The target was the daunorubicin resistance ATP-binding protein DrrA1-3-like C-terminal domain-containing protein.

Target sequence: MIATLIHEPELVILDEPFSGLDPVNAELLKKGIMELKEKGSCVIFSSHNMDNVEKICDQLIMLSNGAAVLNGEVQEIRESFGRTTVFLESSLTKEELEEITGVKNVAKKDQGYLEIQLDDPEVGETIFSKATANGYIPMFSQQPPTLEEIFKMKAGGGYE

Starting minibinder: GYKPILFLTSDGRFMAIVFDPEERSEEEYKKDIEILEEFLEELEDPQDRKAIQIAIDALKAKIQ

Modelled complex:
Amino acid sequence: MIATLIHEPELVILDEPFSGLDPVNAELLKKGIMELKEKGSCVIFSSHNMDNVEKICDQLIMLSNGAAVLNGEVQEIRESFGRTTVFLESSLTKEELEEITGVKNVAKKDQGYLEIQLDDPEVGETIFSKATANGYIPMFSQQPPTLEEIFKMKAGGGYE
Amino acid sequence: GYKPILFLTSDGRFMAIVFDPEERSEEEYKKDIEILEEFLEELEDPQDRKAIQIAIDALKAKIQ
């Protein structure tokens, strides 16, 4: 919810302000937040949607187990884990992908493409070669892990 | 889940402070506070400093 700003309050707290916004309205909101800050307001907002956090935030610090387990630029943090996620839309099935050495996990997404976790970025070349063997594919994108995946790796200290 | 505190820094960049949602001891909260206090000392902008202080105060409340 965006607060009504009749005067310049000292503190503004917004709850999920970027949720559901298209790119144009998201940019307008960013500008509005900038204007509030320039006028002296402290603007804090929340998001439980890590995709939005990933798209919006430039820097982060994560505190866990008494340590700063992440500290720095969001994209640099993501890149430090290697590009081990592939988004793919092709004729390859989940089962075919799971048989490739180095594929850790394959998940179907609601939009009809697959999200593939890799042991090593080099496995992406194998996937690309197999996916394009018969020509055109609608999508191949190889990226670092998402922030949500990275947070899970760092939280609690225990899994991985 | 994760509920980061997000704010816009003075150089026009968005920053997130993310806390581990798992169980934490009083000693871990105190160390988190120390880390944020060191970060606070690096900030010059009053609104940035206020945002970090709010995060610090939230952690202090969990110890009390």

All structures and changes in binding described here were computed, not measured.

## Step 1: Position 17

Changing the binder's isoleucine 17 to threonine was predicted to be strongly deleterious. Ile17, on the second strand, had rested against the target's Ile61. The variant could not be placed reliably on the target, perhaps because a smaller, polar side chain suited that hydrophobic neighbor poorly.

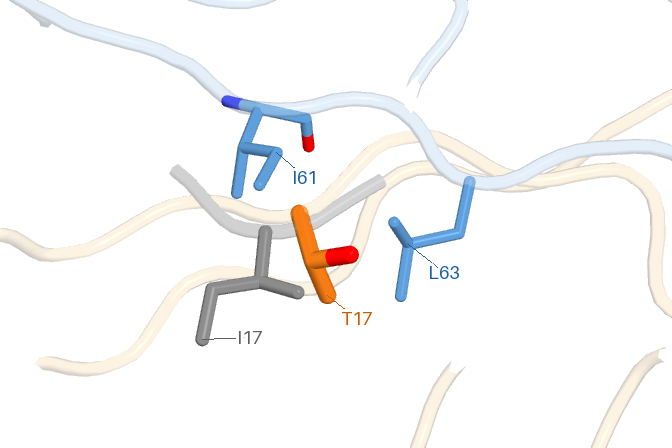
Isoleucine 17 to threonine, overlaid on the earlier pose, with the old side chain gray, the new one orange and target Ile61 and Leu63 blue. These views use one predicted model apiece and draw its polar contacts as dashes; the description keeps to bonds found in a majority of the models.

## Step 2: Position 20

Aspartate 20 to glutamine was also predicted to be strongly deleterious. This binder loop residue had hydrogen-bonded to the target's Ser64 and the backbones of its Leu63 and Gly156. No dependable complex emerged, but the longer, uncharged glutamine may have disrupted that network.

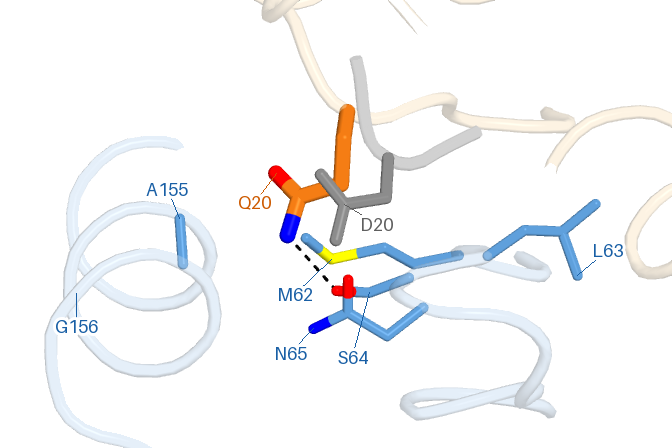
Aspartate 20 to glutamine, near target Leu63, Ser64, Ala155 and Gly156.

## Step 3: Positions 6, 13 and 50

Together, leucine 6 to valine, arginine 13 to lysine and lysine 50 to arginine were predicted to be beneficial, and all three entered the baseline.

On the binder's first strand, Val6 kept the backbone hydrogen bond to target Phe45 but let go of target Ser46 and Val53, while binder Pro4 picked up the latter. Binder Lys13 preserved a salt bridge to target Glu73, and binder Arg50 traded one with target Glu10 for a hydrogen bond to the target's Pro9 backbone. Valine's preference for strands may have helped, though no single edit could be credited.

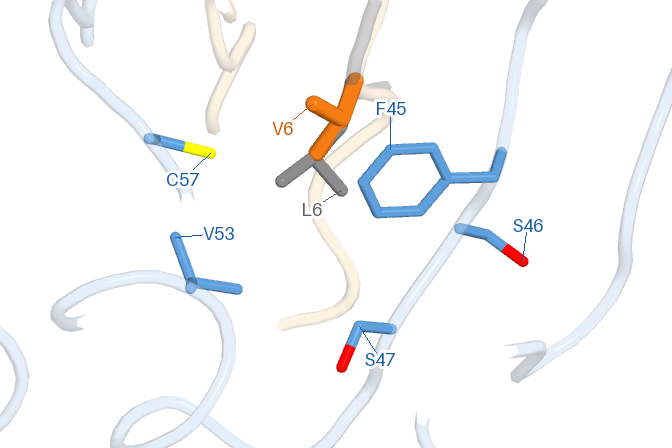
Leucine 6 to valine, among target Phe45, Ser46, Val53 and Cys57.

## Step 4: Positions 7, 13 and 14

This step combined phenylalanine 7 to leucine, lysine 13 to arginine and phenylalanine 14 to valine. The predicted effect was strongly deleterious, leaving no trustworthy binding mode. Binder Phe7 had touched target Ile44, and binder Phe14 had nestled among target residues including Ile33, Met34, Phe45 and Ile56. Replacing both rings probably removed too much hydrophobic packing.

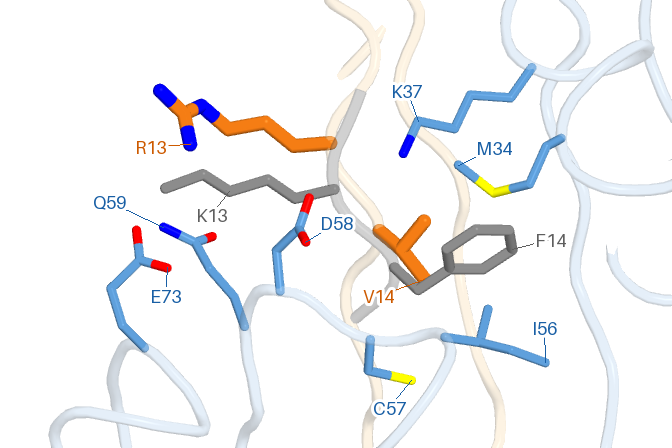
Phenylalanine 14 to valine and lysine 13 to arginine, with target Met34, Ile56, Asp58 and Glu73.

## Step 5: Position 16

For alanine 16 to valine, the prediction was strongly deleterious. Binder Ala16 had sat against target Cys57 while its backbone paired with target Gln59 and Ile61. The variant's placement was uncertain, but a branched side chain plausibly crowded this tight junction between strands.

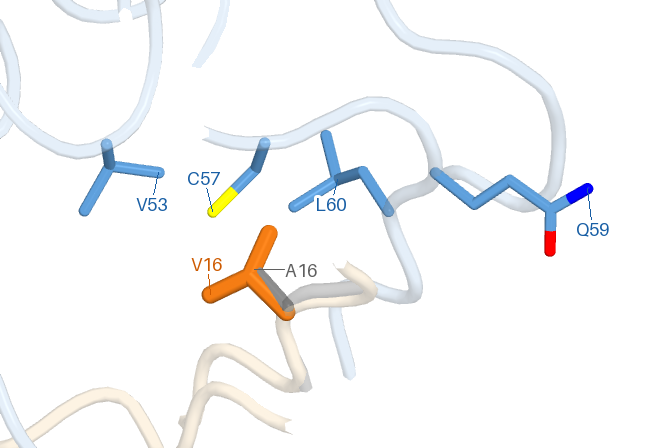
Alanine 16 to valine, beside target Val53, Cys57, Gln59 and Leu60.

## Step 6: Position 15

Methionine 15 to arginine was predicted to be beneficial and was carried forward. On the binder's second strand, methionine had lain against target Gln59 and Ile61. Arginine gave up Ile61 but added a hydrogen bond to Gln59, suggesting that a polar partner suited that amide better. Elsewhere, binder Lys3 gained contact with target His48, and binder Arg50 with target Leu11.

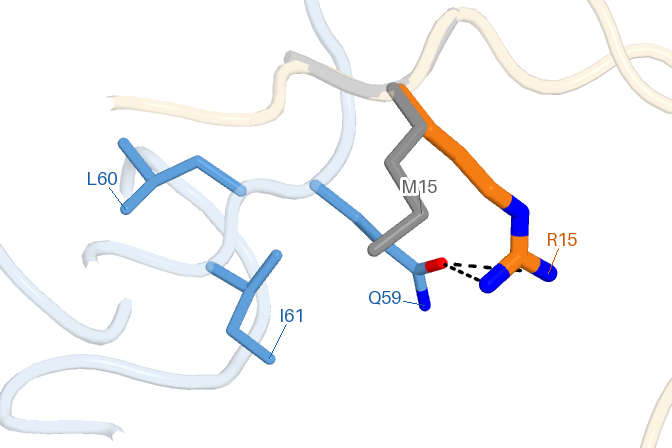
Methionine 15 to arginine, alongside target Gln59, Leu60 and Ile61.

## Step 7: Position 50

Reverting arginine 50 to lysine was predicted to be deleterious, so arginine stayed. From the binder's second helix it had reached both Leu11 and Cys42 of the target, whereas lysine touched only Cys42. Since both carry a positive charge, arginine's greater reach or broader tip probably made the difference.

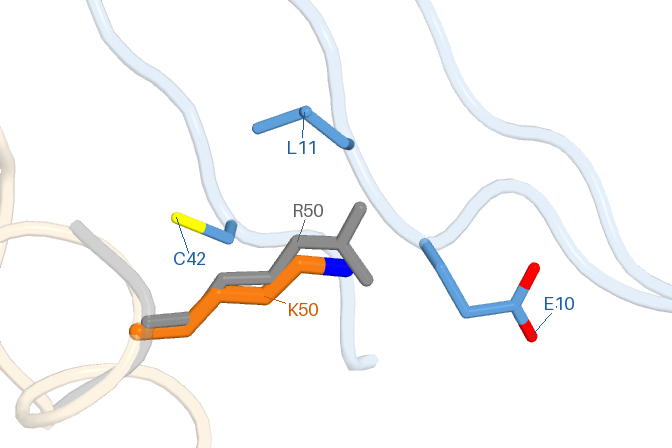
Arginine 50 to lysine, near target Glu10, Leu11 and Cys42.

## Step 8: Position 13

On its own, lysine 13 to arginine was predicted to be neutral, and the baseline kept lysine. Both side chains formed a salt bridge with target Glu73, and arginine's extra contact with target Gln59 brought no evident gain. This pointed to the phenylalanine edits as the likelier trouble in step 4.

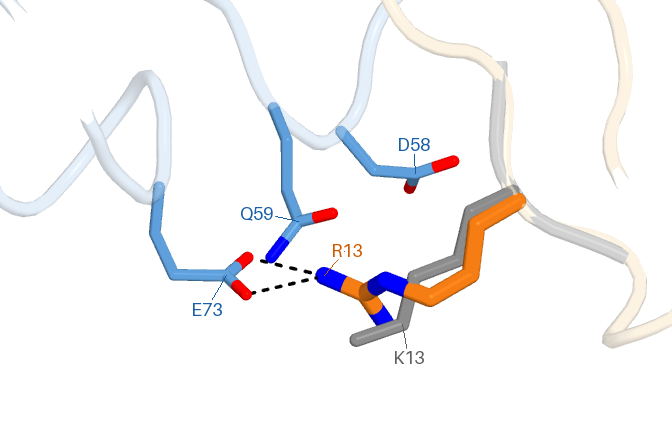
Lysine 13 to arginine, with target Asp58, Gln59 and Glu73.

## Step 9: Positions 8, 31 and 35

Leucine 8 to tyrosine, lysine 31 to methionine and isoleucine 35 to leucine were jointly predicted to be strongly deleterious. Binder Tyr8 gained a backbone hydrogen bond with target Val43 but abandoned target Ile33 and Met34. The two edits on the binder's first helix preserved their contacts, and Leu35 added target Ala68. Lost packing at position 8 was one plausible cause, although binder Asp20 also slipped away from target Ala155 and Gly156.

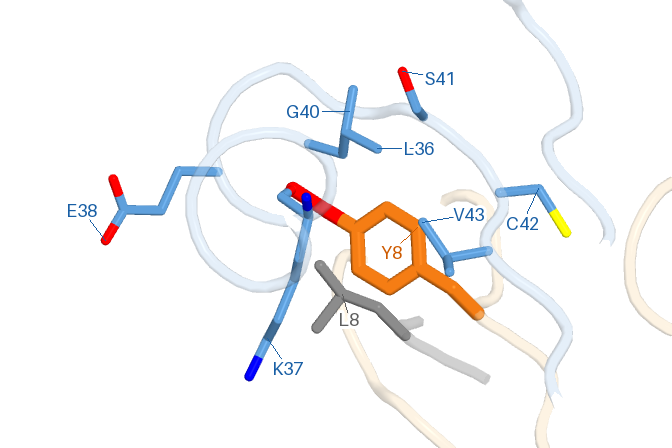
Leucine 8 to tyrosine, near target Lys37, Ser41 and Val43.

## Step 10: Position 14

The edit of phenylalanine 14 to methionine came out as deleterious in the prediction. Methionine retained the backbone bonds to target Asp58 and Gln59, but exchanged the target's Ile33 and Met34 for its Phe18 and Cys57. A flexible chain may have filled this pocket less well than a flat ring. Binder Lys3 also lost its salt bridge to target Asp15.

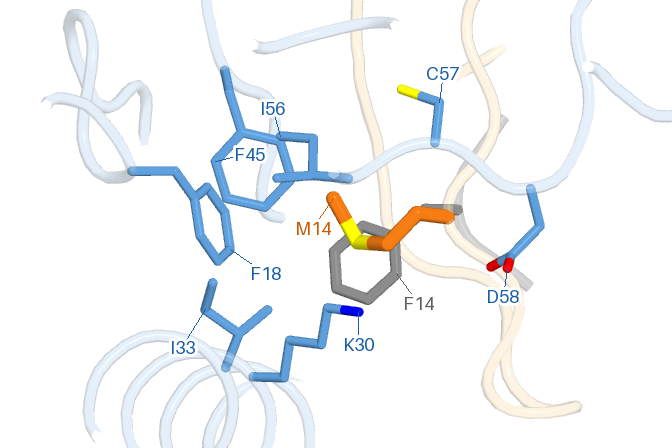
Phenylalanine 14 to methionine, among target Phe18, Lys30, Ile33, Phe45 and Ile56.

## Step 11: Position 39

Phenylalanine 39 to tyrosine was predicted to be beneficial and joined the baseline. On the binder's first helix, phenylalanine had made no lasting contact with the target, whereas tyrosine settled against target Ile61. The hydroxyl may have favored a ring position that covered this hydrophobic side chain, as no new hydrogen bond to the target appeared.

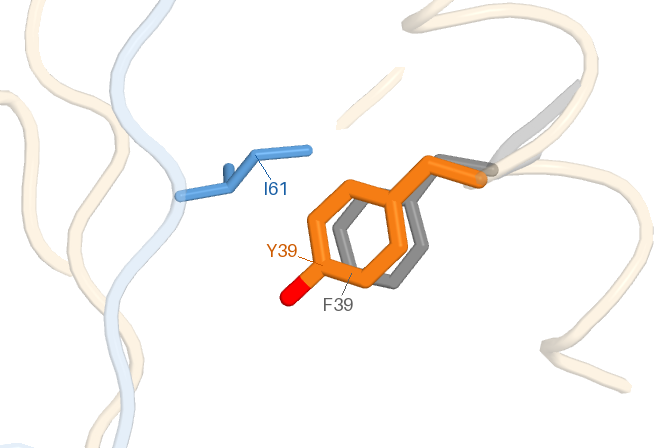
Phenylalanine 39 to tyrosine, next to target Ile61.

## Step 12: Positions 4, 13 and 51

Proline 4 to methionine came with lysine 13 to leucine and alanine 51 to aspartate, a combination predicted to be strongly deleterious. Binder Met4 and Leu13 kept their predecessors' contacts. Binder Asp51 formed a salt bridge with target Lys37 but lost alanine's contact with target Ile44, and binder Lys3 parted from target Asp15. Placing a charge beside a hydrophobic patch could have been costly, as could loosening the proline loop.

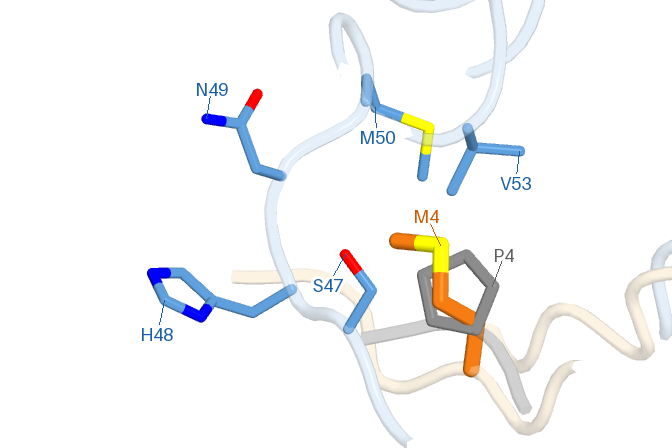
Proline 4 to methionine, with target Ser47, His48, Met50 and Val53.

## Step 13: Position 8

Changing leucine 8 to asparagine was predicted to be strongly deleterious. From the binder's first strand, asparagine hydrogen-bonded to the backbones of target Ser41 and Val43. Like tyrosine earlier, however, it lost touch with target Ile33 and Met34. New hydrogen bonds apparently could not replace leucine's hydrophobic fit.

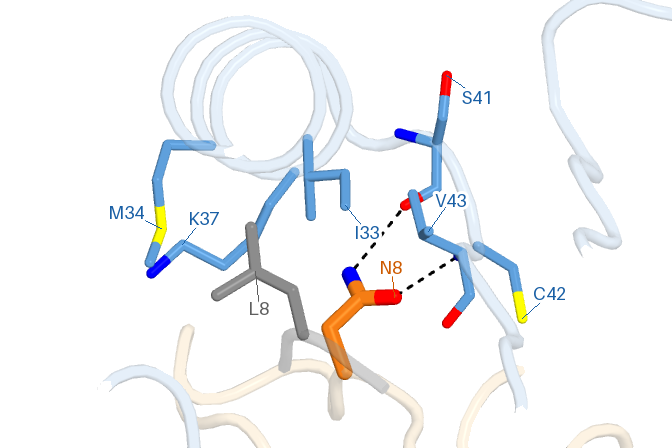
Leucine 8 to asparagine, near target Ile33, Met34, Lys37, Ser41 and Val43.

## Step 14: Position 31

Lysine 31 to aspartate was neutral by prediction and was not kept. Either binder residue touched target Gly66 and neither formed a salt bridge with the target, which may explain why reversing the charge mattered so little.

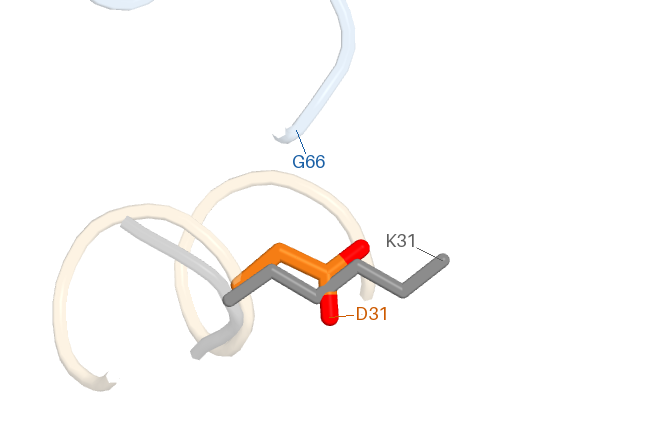
Lysine 31 to aspartate, beside target Gly66.

## Step 15: Positions 2, 15 and 35

As a group, tyrosine 2 to tryptophan, arginine 15 to serine and isoleucine 35 to leucine were predicted to be deleterious. Binder Tyr2 had leaned on target Met50, Phe151 and Ala155 and hydrogen-bonded to the Phe151 backbone, but tryptophan found no stable contact. Binder Ser15 still hydrogen-bonded to target Gln59 without packing against it, and binder Leu35 shifted off target Leu63. Any of these losses could have contributed.

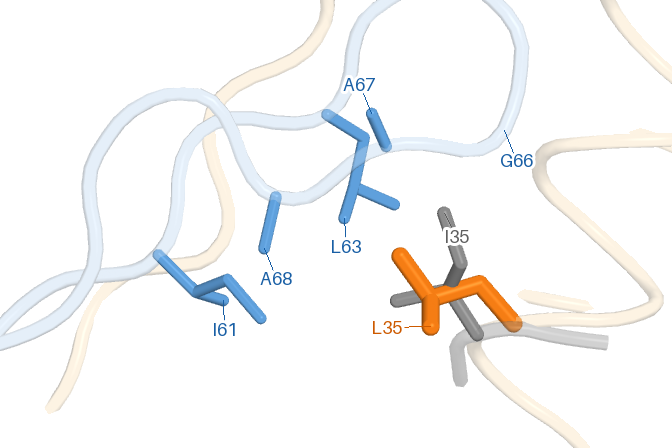
Isoleucine 35 to leucine, with target Leu63, Gly66, Ala67 and Ala68.

## Step 16: Position 10

Serine 10 to alanine was predicted to be neutral, leaving the baseline unchanged. This binder loop position only grazed target Lys37 with either side chain, so the hydroxyl seemed to add little.

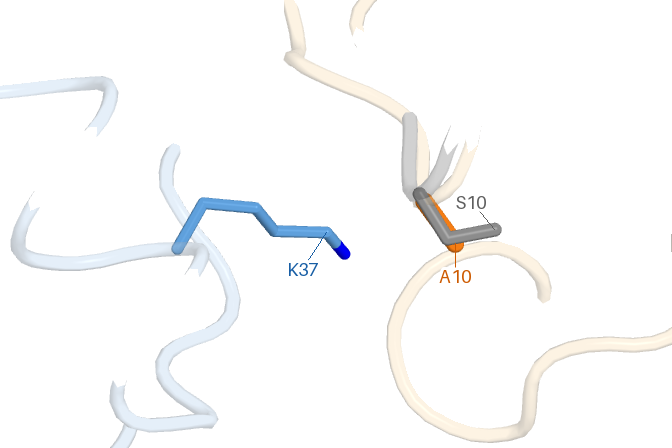
Serine 10 to alanine, near target Lys37.

## Step 17: Positions 16, 17 and 54

With alanine 16 to isoleucine, isoleucine 17 to proline and isoleucine 54 to valine, the predicted effect was strongly deleterious, and no reliable complex was obtained. Isoleucine may have crowded target Cys57 and Leu60, while proline, which lacks a backbone NH, likely distorted the binder's strand beside target Ile61. Shortening binder Ile54 could also have weakened packing on target Leu11 and Ile44.

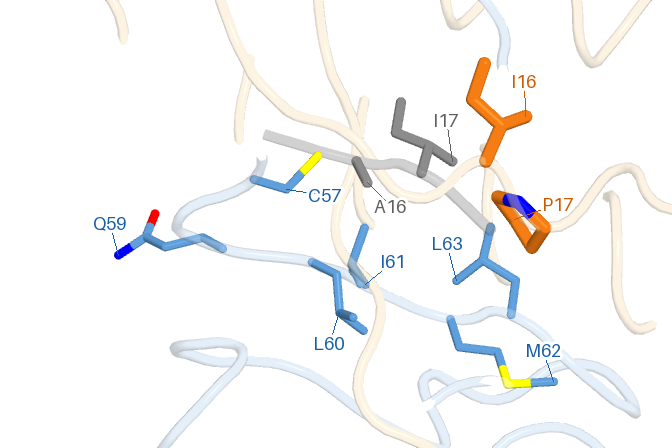
Alanine 16 to isoleucine and isoleucine 17 to proline, overlaid on the earlier pose, with target Cys57, Gln59, Leu60 and Ile61.

## The resulting design

The best design was the baseline from step 11: GYKPIVFLTSDGKFRAIVFDPEERSEEEYKKDIEILEEYLEELEDPQDRRAIQIAIDALKAKIQ

It carried Val6, Lys13, Arg15, Tyr39 and Arg50. Together these edits were predicted to be strongly beneficial relative to the start, and the interface was modelled with confidence.

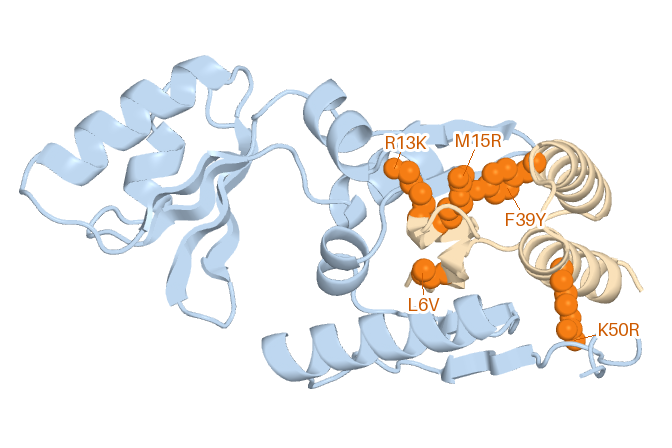
The whole final complex, with the target pale blue, the binder pale orange and side chains that differ from the start as orange spheres.

## What this target wants

The predictions favored a binder whose strands paired with the target's backbone, the first at target Phe45 and the second from target Asp58 to Leu63. Along those binder strands, they favored leucine at 8 and an aromatic ring at 14 against target Ile33 and Met34, a small alanine at 16, and hydrophobic isoleucine at 17, followed by a short, hydrogen-bonding aspartate at loop position 20.

Around that core, the preferred binder residues were Arg15 for target Gln59, Tyr39 for target Ile61 and Arg50 near target Cys42. Binder positions 10, 13 and 31 tolerated the single edits tried, while support for Tyr2, Val6 and Ala51 came only from combined edits. The predictions argued against adding bulk at 16, putting proline in the paired strand, or trading snug hydrophobic packing at 8 for extra hydrogen bonds.